Reshaping a minibinder against V-type ATP synthase subunit E

The starting design is a 64-residue, three-helix minibinder that lies against a largely helical surface of bacterial V-type ATP synthase subunit E. All structures and binding changes described here come from computation, not from experiment.

Target: MGETELKIALQHEGEAQIHSFWQQAEASVDTRRKEIEAELTQLRAEADGQLQAEIATLRNNLLFAIHSKVMDGRLHAEAALEERLLLLARQVLPELARDDRSALWKALCEELPTGDWTSLKVHPADKELAGRDFPSAEIDCDSTLGGGLVVTNTDSTIRIDNSLDCRLMRAWPDLLPKLLTELRKWVDE

Starting design: ESMVEKLLSMTEEEAMEEAREIIRKEKEEMEKGGASEEERARVREEQAAILILIYVFYYVIKRR

In silico complex, binder last:
């Protein structure tokens, strides 16, 4: 009686220990599976974040390159327009001179202060007017002057450049913004 | 009669107002006539030349 019951009790305890080890092994596998799943989820989120950051960087670099190219094209067009406007302004000077040379000569000479103007530089077409108004002056002709005169006193201490080209270049920084503003109004209307 | 004499008798504002009227009339005629791109470019250059002539006269010659 005692030997048979002891044998059954030892077998039952052995089976319970085996079942307990299997249950612990299954719980350990489930825990590790959940840990791996969480690690994979975190790695995917990090990879997605890094990919989005790289895409944003590429987009910003591309947009910057496009904007830089557009601004360069606008700067070249603006510089070409400004250069064209200056060329047109320089072409107007001889047109005004041909229209009424005597009136322009008189107006420019009247601006001169009182002085002993004994050396003149003028356009060849103004030589007769210069000789009439400055009969004692040494007159040097320079066809690169669009009109007007450059005067120097006897001891060369005072020189006044009242040529049309010099006047244009002095006025141009103030004149150009006014031109561009007015031209912009015409485009918008 | 001469362009210089006409401009000497006018103020800058009077000359600019006359130029704006010329330009407005030219824009109206281009819109009615269906001008080519070449004609439009020529008219724009002529309009710029008118403006430049007035500003050059008053700022370069009359010393405004």
């Amino acid at each position: 009686m005692g030997e048979t019951e002891l044998k059954i009790a030892l077998q039952h305890e052995g089976e319970a220990q085996i079942h307990s080890f299997w249950q612990q092994a299954e719980a350990s596998v489930d825990t590790r599976r959940k840990e791996i799943e969480a690690e994979l989820t975190q790695l995917r989120a990090e990879a997605d974040g890094q990919l989005q950051a790289e895409i944003a960087t590429l987009r910003n670099n591309l947009l910057f390159a496009i904007h830089s190219k557009v601004m360069d094209g606008r700067l070249h067009a603006e510089a070409a327009l400004e250069e064209r406007l200056l060329l047109l302004a320089r072409q107007v000077l001889p047109e005004l001179a041909r229209d009424d040379r005597s009136a322009l000569w008189k107006a420019l000479c009247e601006e001169l202060p009182t002085g002993d103007w004994t050396s003149l530089k003028v356009h060849p077409a103004d030589k007769e007017l210069a000789g009439r108004d400055f009969p004692s002056a040494e007159i040097d002709c320079d066809s690169t002057l669009g009109g007007g005169l450059v005067v120097t006193n006897t001891d060369s201490t005072i020189r006044i450049d009242n040529s049309l080209d010099c006047r244009l270049m002095r006025a141009w920084p103030d004149l150009l913004p006014k031109l561009l503003t007015e031209l912009r109004k015409w485009v918008d209307e | 009669e001469s362009m210089v004499e006409k401009l000497l008798s006018m103020t800058e504002e009077e000359a600019m107002e006359e130029a704006r009227e010329i330009i407005r009339k030219e824009k109206e005629e281009m819109e009615k006539g269906g001008a080519s791109e070449e004609e439009r470019a020529r008219v724009r250059e002529e309009q710029a030349a008118i403006l430049i002539l007035i500003y050059v006269f008053y700022y370069v010659i009359k010393r405004r």

Below, residues numbered up to 64 are the binder's, and higher numbers are the target's. Helix 3 supplies most of the interface, setting I52, Y55, V56 and Y59 against a nonpolar stretch that includes A89, V92, L175 and L179, while V60 and I61 make backbone hydrogen bonds to R167. Helix 1 meets D99 and D100, and helix 2 reaches E182 and W186. Each new design is compared with the template, the best design so far.

R63Q is predicted to be tolerated. Arginine forms a salt bridge with E111 but sits near the like charge of R167, whereas glutamine only grazes both. Losing an attraction and a repulsion together may roughly cancel out. The template keeps R63.

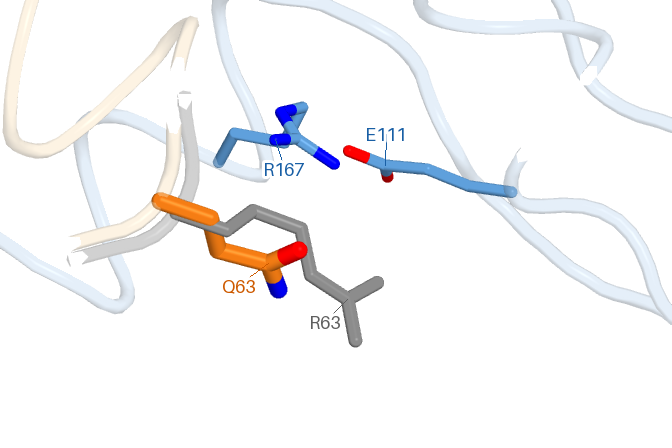
R63Q beside target E111 and R167, with the old side chain gray, the new one orange and target residues blue. These views use one predicted model apiece and draw its polar contacts as dashes; the description keeps to bonds found in a majority of the models.

The replacement I52L is predicted to be advantageous. Both side chains touch L88, A89 and L179, but leucine trades L85 for V92. Neighboring L53 and Y55 gain contacts, although the E45 salt bridge to R84 goes. Leucine branches farther from the backbone, which may fit this nonpolar patch better. This design becomes the template.

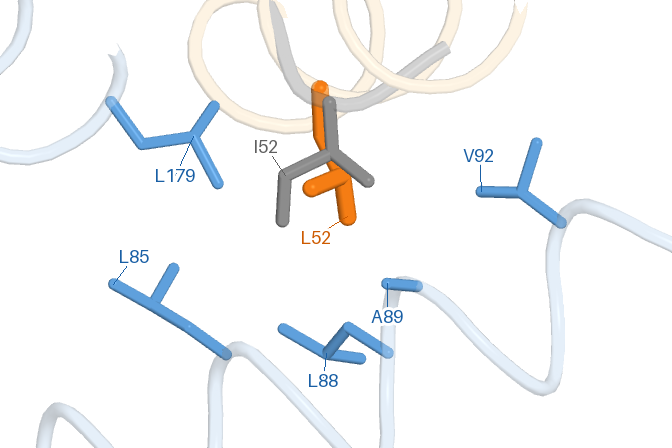
I52L with target L85, L88, A89, V92 and L179.

For I61W, the prediction is severely damaging. Isoleucine rests against L104 and hydrogen-bonds through its backbone to R167. With tryptophan, the binder can no longer be placed reliably, perhaps because the large ring has no room. I61 stays.

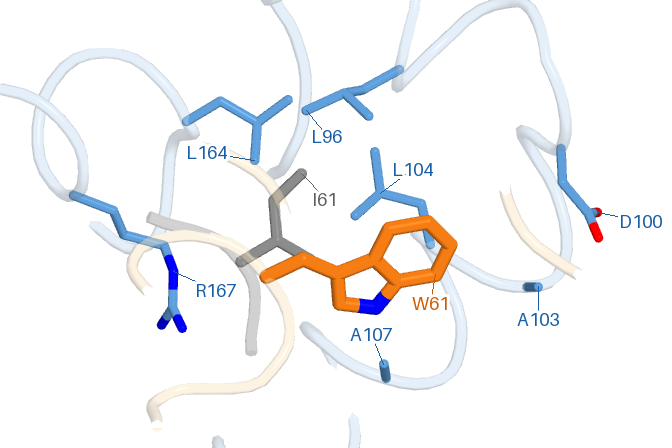
I61W among target residues including L96, L104 and R167.

Together, E12Q, Q47F and L52I are predicted to be damaging. Position 12 loses its faint contact with K178, phenylalanine meets W186 as glutamine did, and position 52 lets go of V92. Undoing the earlier leucine replacement is a plausible cause, but the other changes could contribute. None is kept.

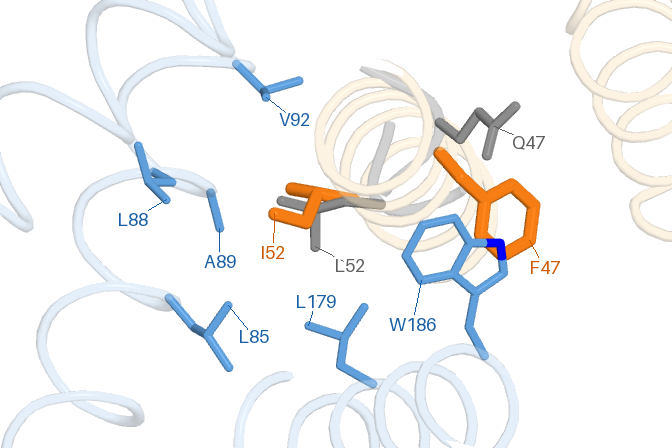
L52I and Q47F with target L88, A89, V92, L179 and W186, the old binder overlaid on the new pose.

The next design combines A48I, Y55L and Y59F, and is predicted to be advantageous. Position 48 exchanges contact with W186 for a light touch on L183. L55 still lies against L175, K178 and L179 but gives up tyrosine's hydrogen bond to E182, and F59 keeps the partners of Y59. Nearby, L51 gains L179 and L183. Side chains without hydroxyls may suit this leucine-rich surface, though no replacement can be credited individually. All three enter the template.

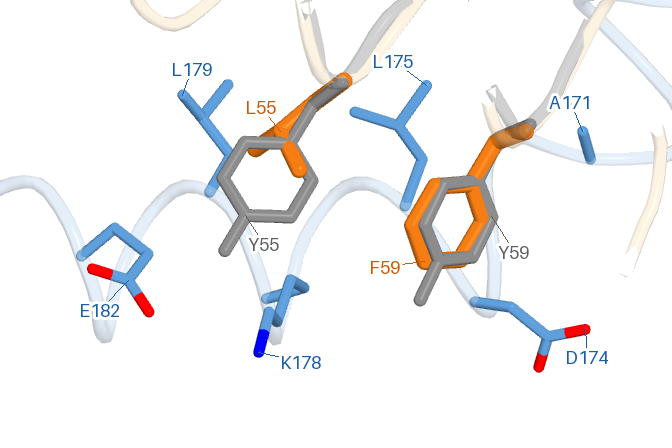
Y55L and Y59F with target D174, L175, K178, L179 and E182.

M3Y, L55F and R63P are predicted to be damaging as a set. Y3 keeps the backbone hydrogen bond to D99 but loses methionine's packing there. F55 extends to E182. Proline touches E111 without the salt bridge and may distort the end of helix 3. The cause cannot be singled out, and the template is unchanged.

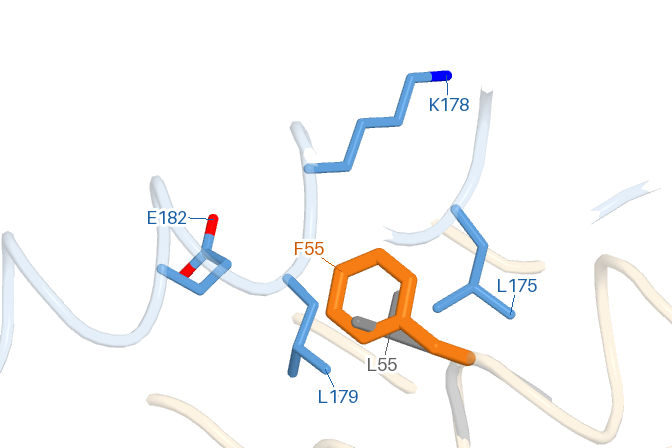
L55F with target L175, K178, L179 and E182.

On its own, L8F is predicted to be advantageous. Leucine only just reaches A103, while phenylalanine lies across A103, L104 and A107. The small alanines probably leave a shallow nonpolar surface that a flat ring can cover. F8 is carried forward.

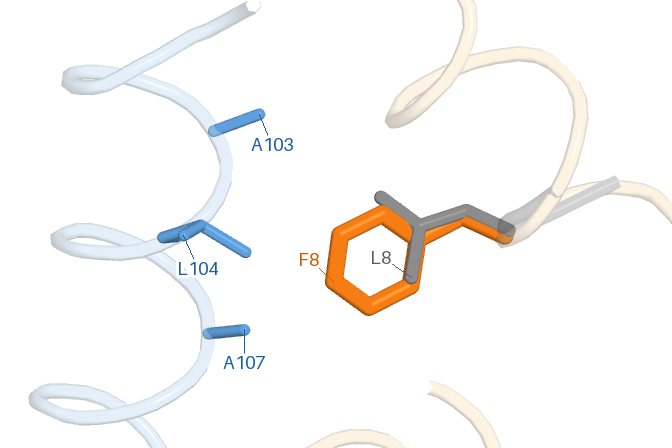
L8F with target A103, L104 and A107.

A design with M3H, V4R and L52W is predicted to be highly damaging. In the template, M3 and V4 hold helix 1 against D99, V4 also touches L96 and L104, and L52 nestles against L88, A89 and L179. The new design has no dependable binding pose. A charge among leucines or excess bulk at position 52 could each be responsible. It is set aside.

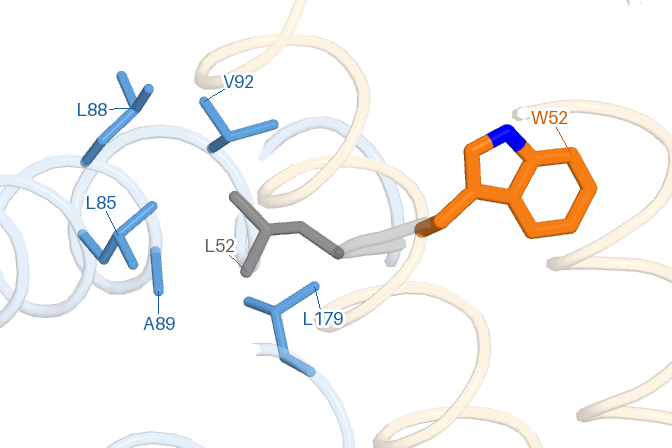
L52W with target L85, L88, A89, V92 and L179.

Combining F8Q, V56L and F57Y is predicted to be damaging. Glutamine abandons the ring's patch and merely brushes D100. L56 adds L93 to its contacts with A89 and V92, while Y57 largely withdraws from L96. Lost nonpolar contact at positions 8 and 57 may outweigh the gain at 56. The template stands.

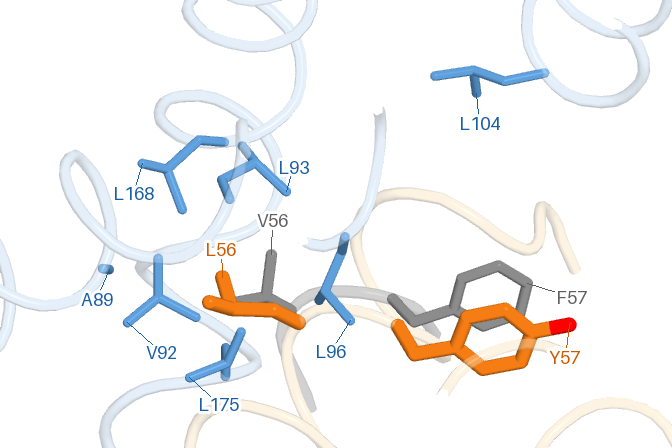
V56L and F57Y among target residues including A89, V92, L93 and L96.

Tried alone, M3Y is predicted to be strongly damaging. Methionine lies against D99 and makes a backbone hydrogen bond to it, but tyrosine finds no stable partner. F8 also loses A103 and L104, suggesting that the change unsettles helix 1 more widely. M3 is retained.

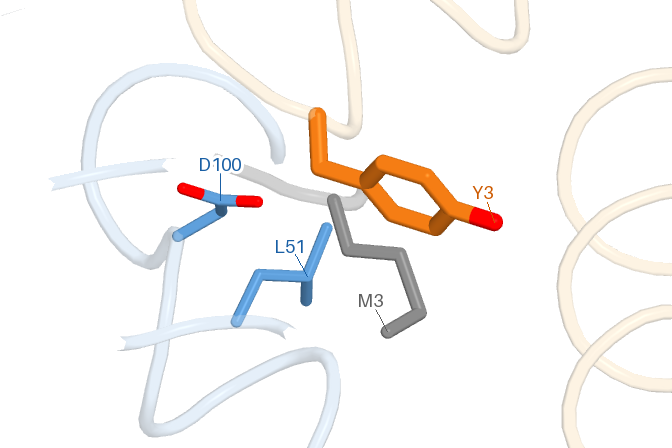
M3Y with nearby target residues including D100, the old binder overlaid on the new pose.

L55F, also alone, is predicted to be tolerated. The ring keeps leucine's contacts with L175, K178 and L179 and adds E182, with no evident benefit. This points toward M3Y or R63P as the trouble in the earlier combination. The template keeps L55.

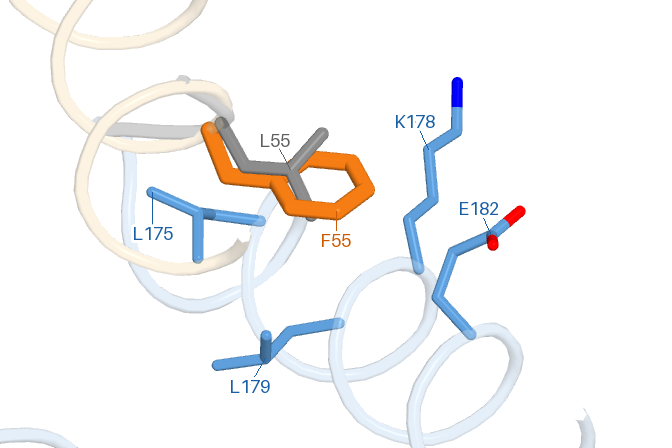
L55F with target L175, K178, L179 and E182, the old binder overlaid on the new pose.

Q47D is predicted to be tolerated as well. Aspartate touches W186 as glutamine does, so this position seems able to accept a short, charged side chain. F8 loses L104 and F57 loses L96 without apparent cost. The replacement is not adopted.

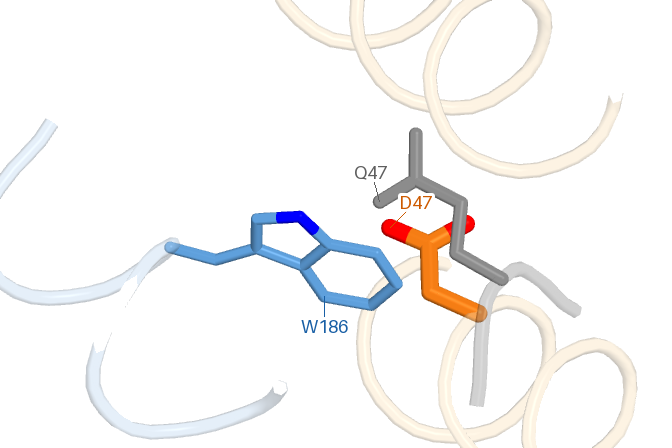
Q47D beside target W186.

The pair E5Q and V60I is predicted to be very damaging. In the template, E5 sits near the like charge of D100, and V60 fits against R167 and L168 while its backbone bonds to R167. After the change, the binder's position is uncertain. Removing a repulsion would ordinarily help, so crowding by isoleucine is a reasonable but unproven explanation. Neither is kept.

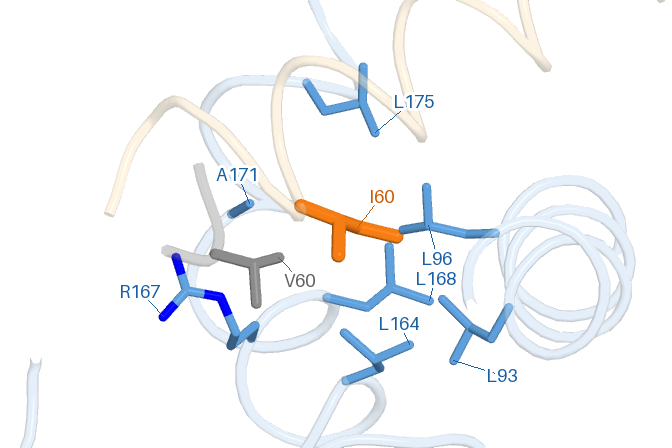
V60I among target residues including L164, R167, L168 and A171.

With F8W and I48P, the prediction is damaging. Tryptophan covers the same A103, L104 and A107 patch, but S2 loses D100 and M3 loses its hydrogen bond to D99. P48 touches W186 instead of grazing L183. The larger ring may displace helix 1, or proline may disrupt helix 3. The template remains as it was.

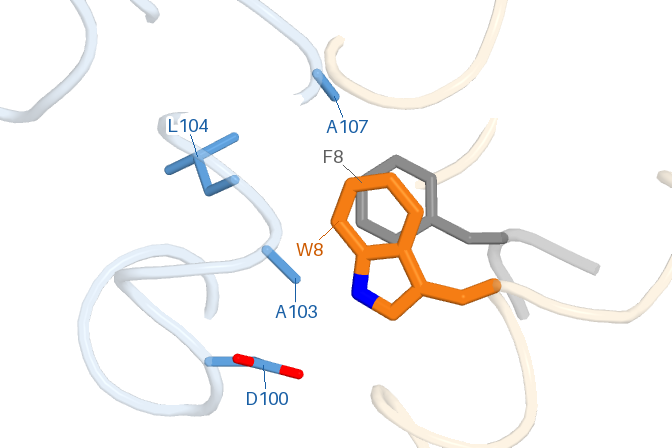
F8W with target D100, A103, L104 and A107, the old binder overlaid on the new pose.

M16L with Q47M is predicted to be advantageous. Each keeps its partner, E182 and W186 respectively. Elsewhere, A19 gains W186 and E12 forms a salt bridge with K178, while F8 loses L104. Flexible, nonpolar methionine may suit the tryptophan ring, but the two replacements are not tested separately. Both are kept.

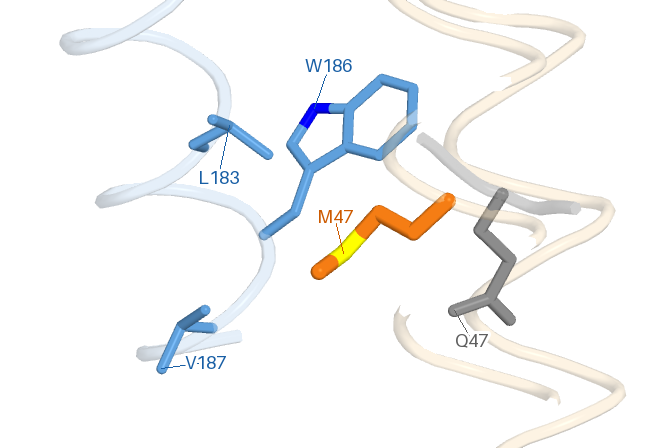
Q47M with target L183, W186 and V187.

This design is the best overall. It carries L8F, M16L, Q47M, A48I, I52L, Y55L and Y59F, has a confidently modelled interface, and is predicted to bind far better than the starting design.

Final design: ESMVEKLFSMTEEEALEEAREIIRKEKEEMEKGGASEEERARVREEMIAILLLILVFYFVIKRR

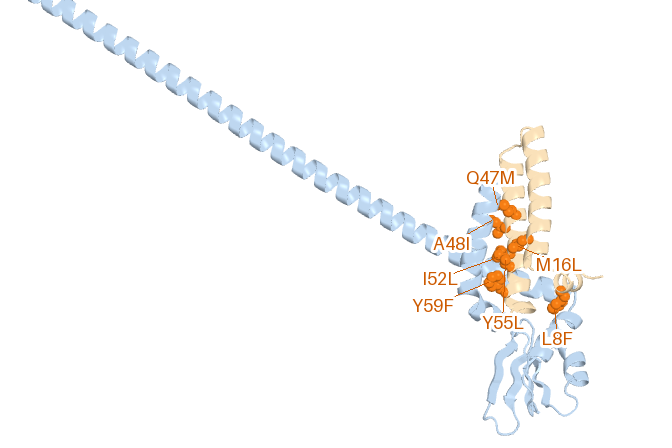
The whole final complex, with the target pale blue, the binder pale orange and side chains that differ from the start as orange spheres.

Against this target, the predictions favor a nonpolar helix 3 built on L51, L52, V56 and F59, with leucine preferred over isoleucine at 52 and either leucine or phenylalanine at 55. They favor phenylalanine at 8 over A103 and A107, and M3 and V4 holding helix 1 at D99. Around W186, position 47 is permissive, with methionine present in the best design. The salt bridges from E12 to K178 and R20 to E182 accompany this core, while the one from R63 appears dispensable.

The predictions most clearly disfavor tyrosine at 3 and tryptophan at 61. On the weaker evidence of combined replacements, they also argue against enlarging positions 52 and 60, placing a charge at 4, making 8 polar, or putting proline in helix 3.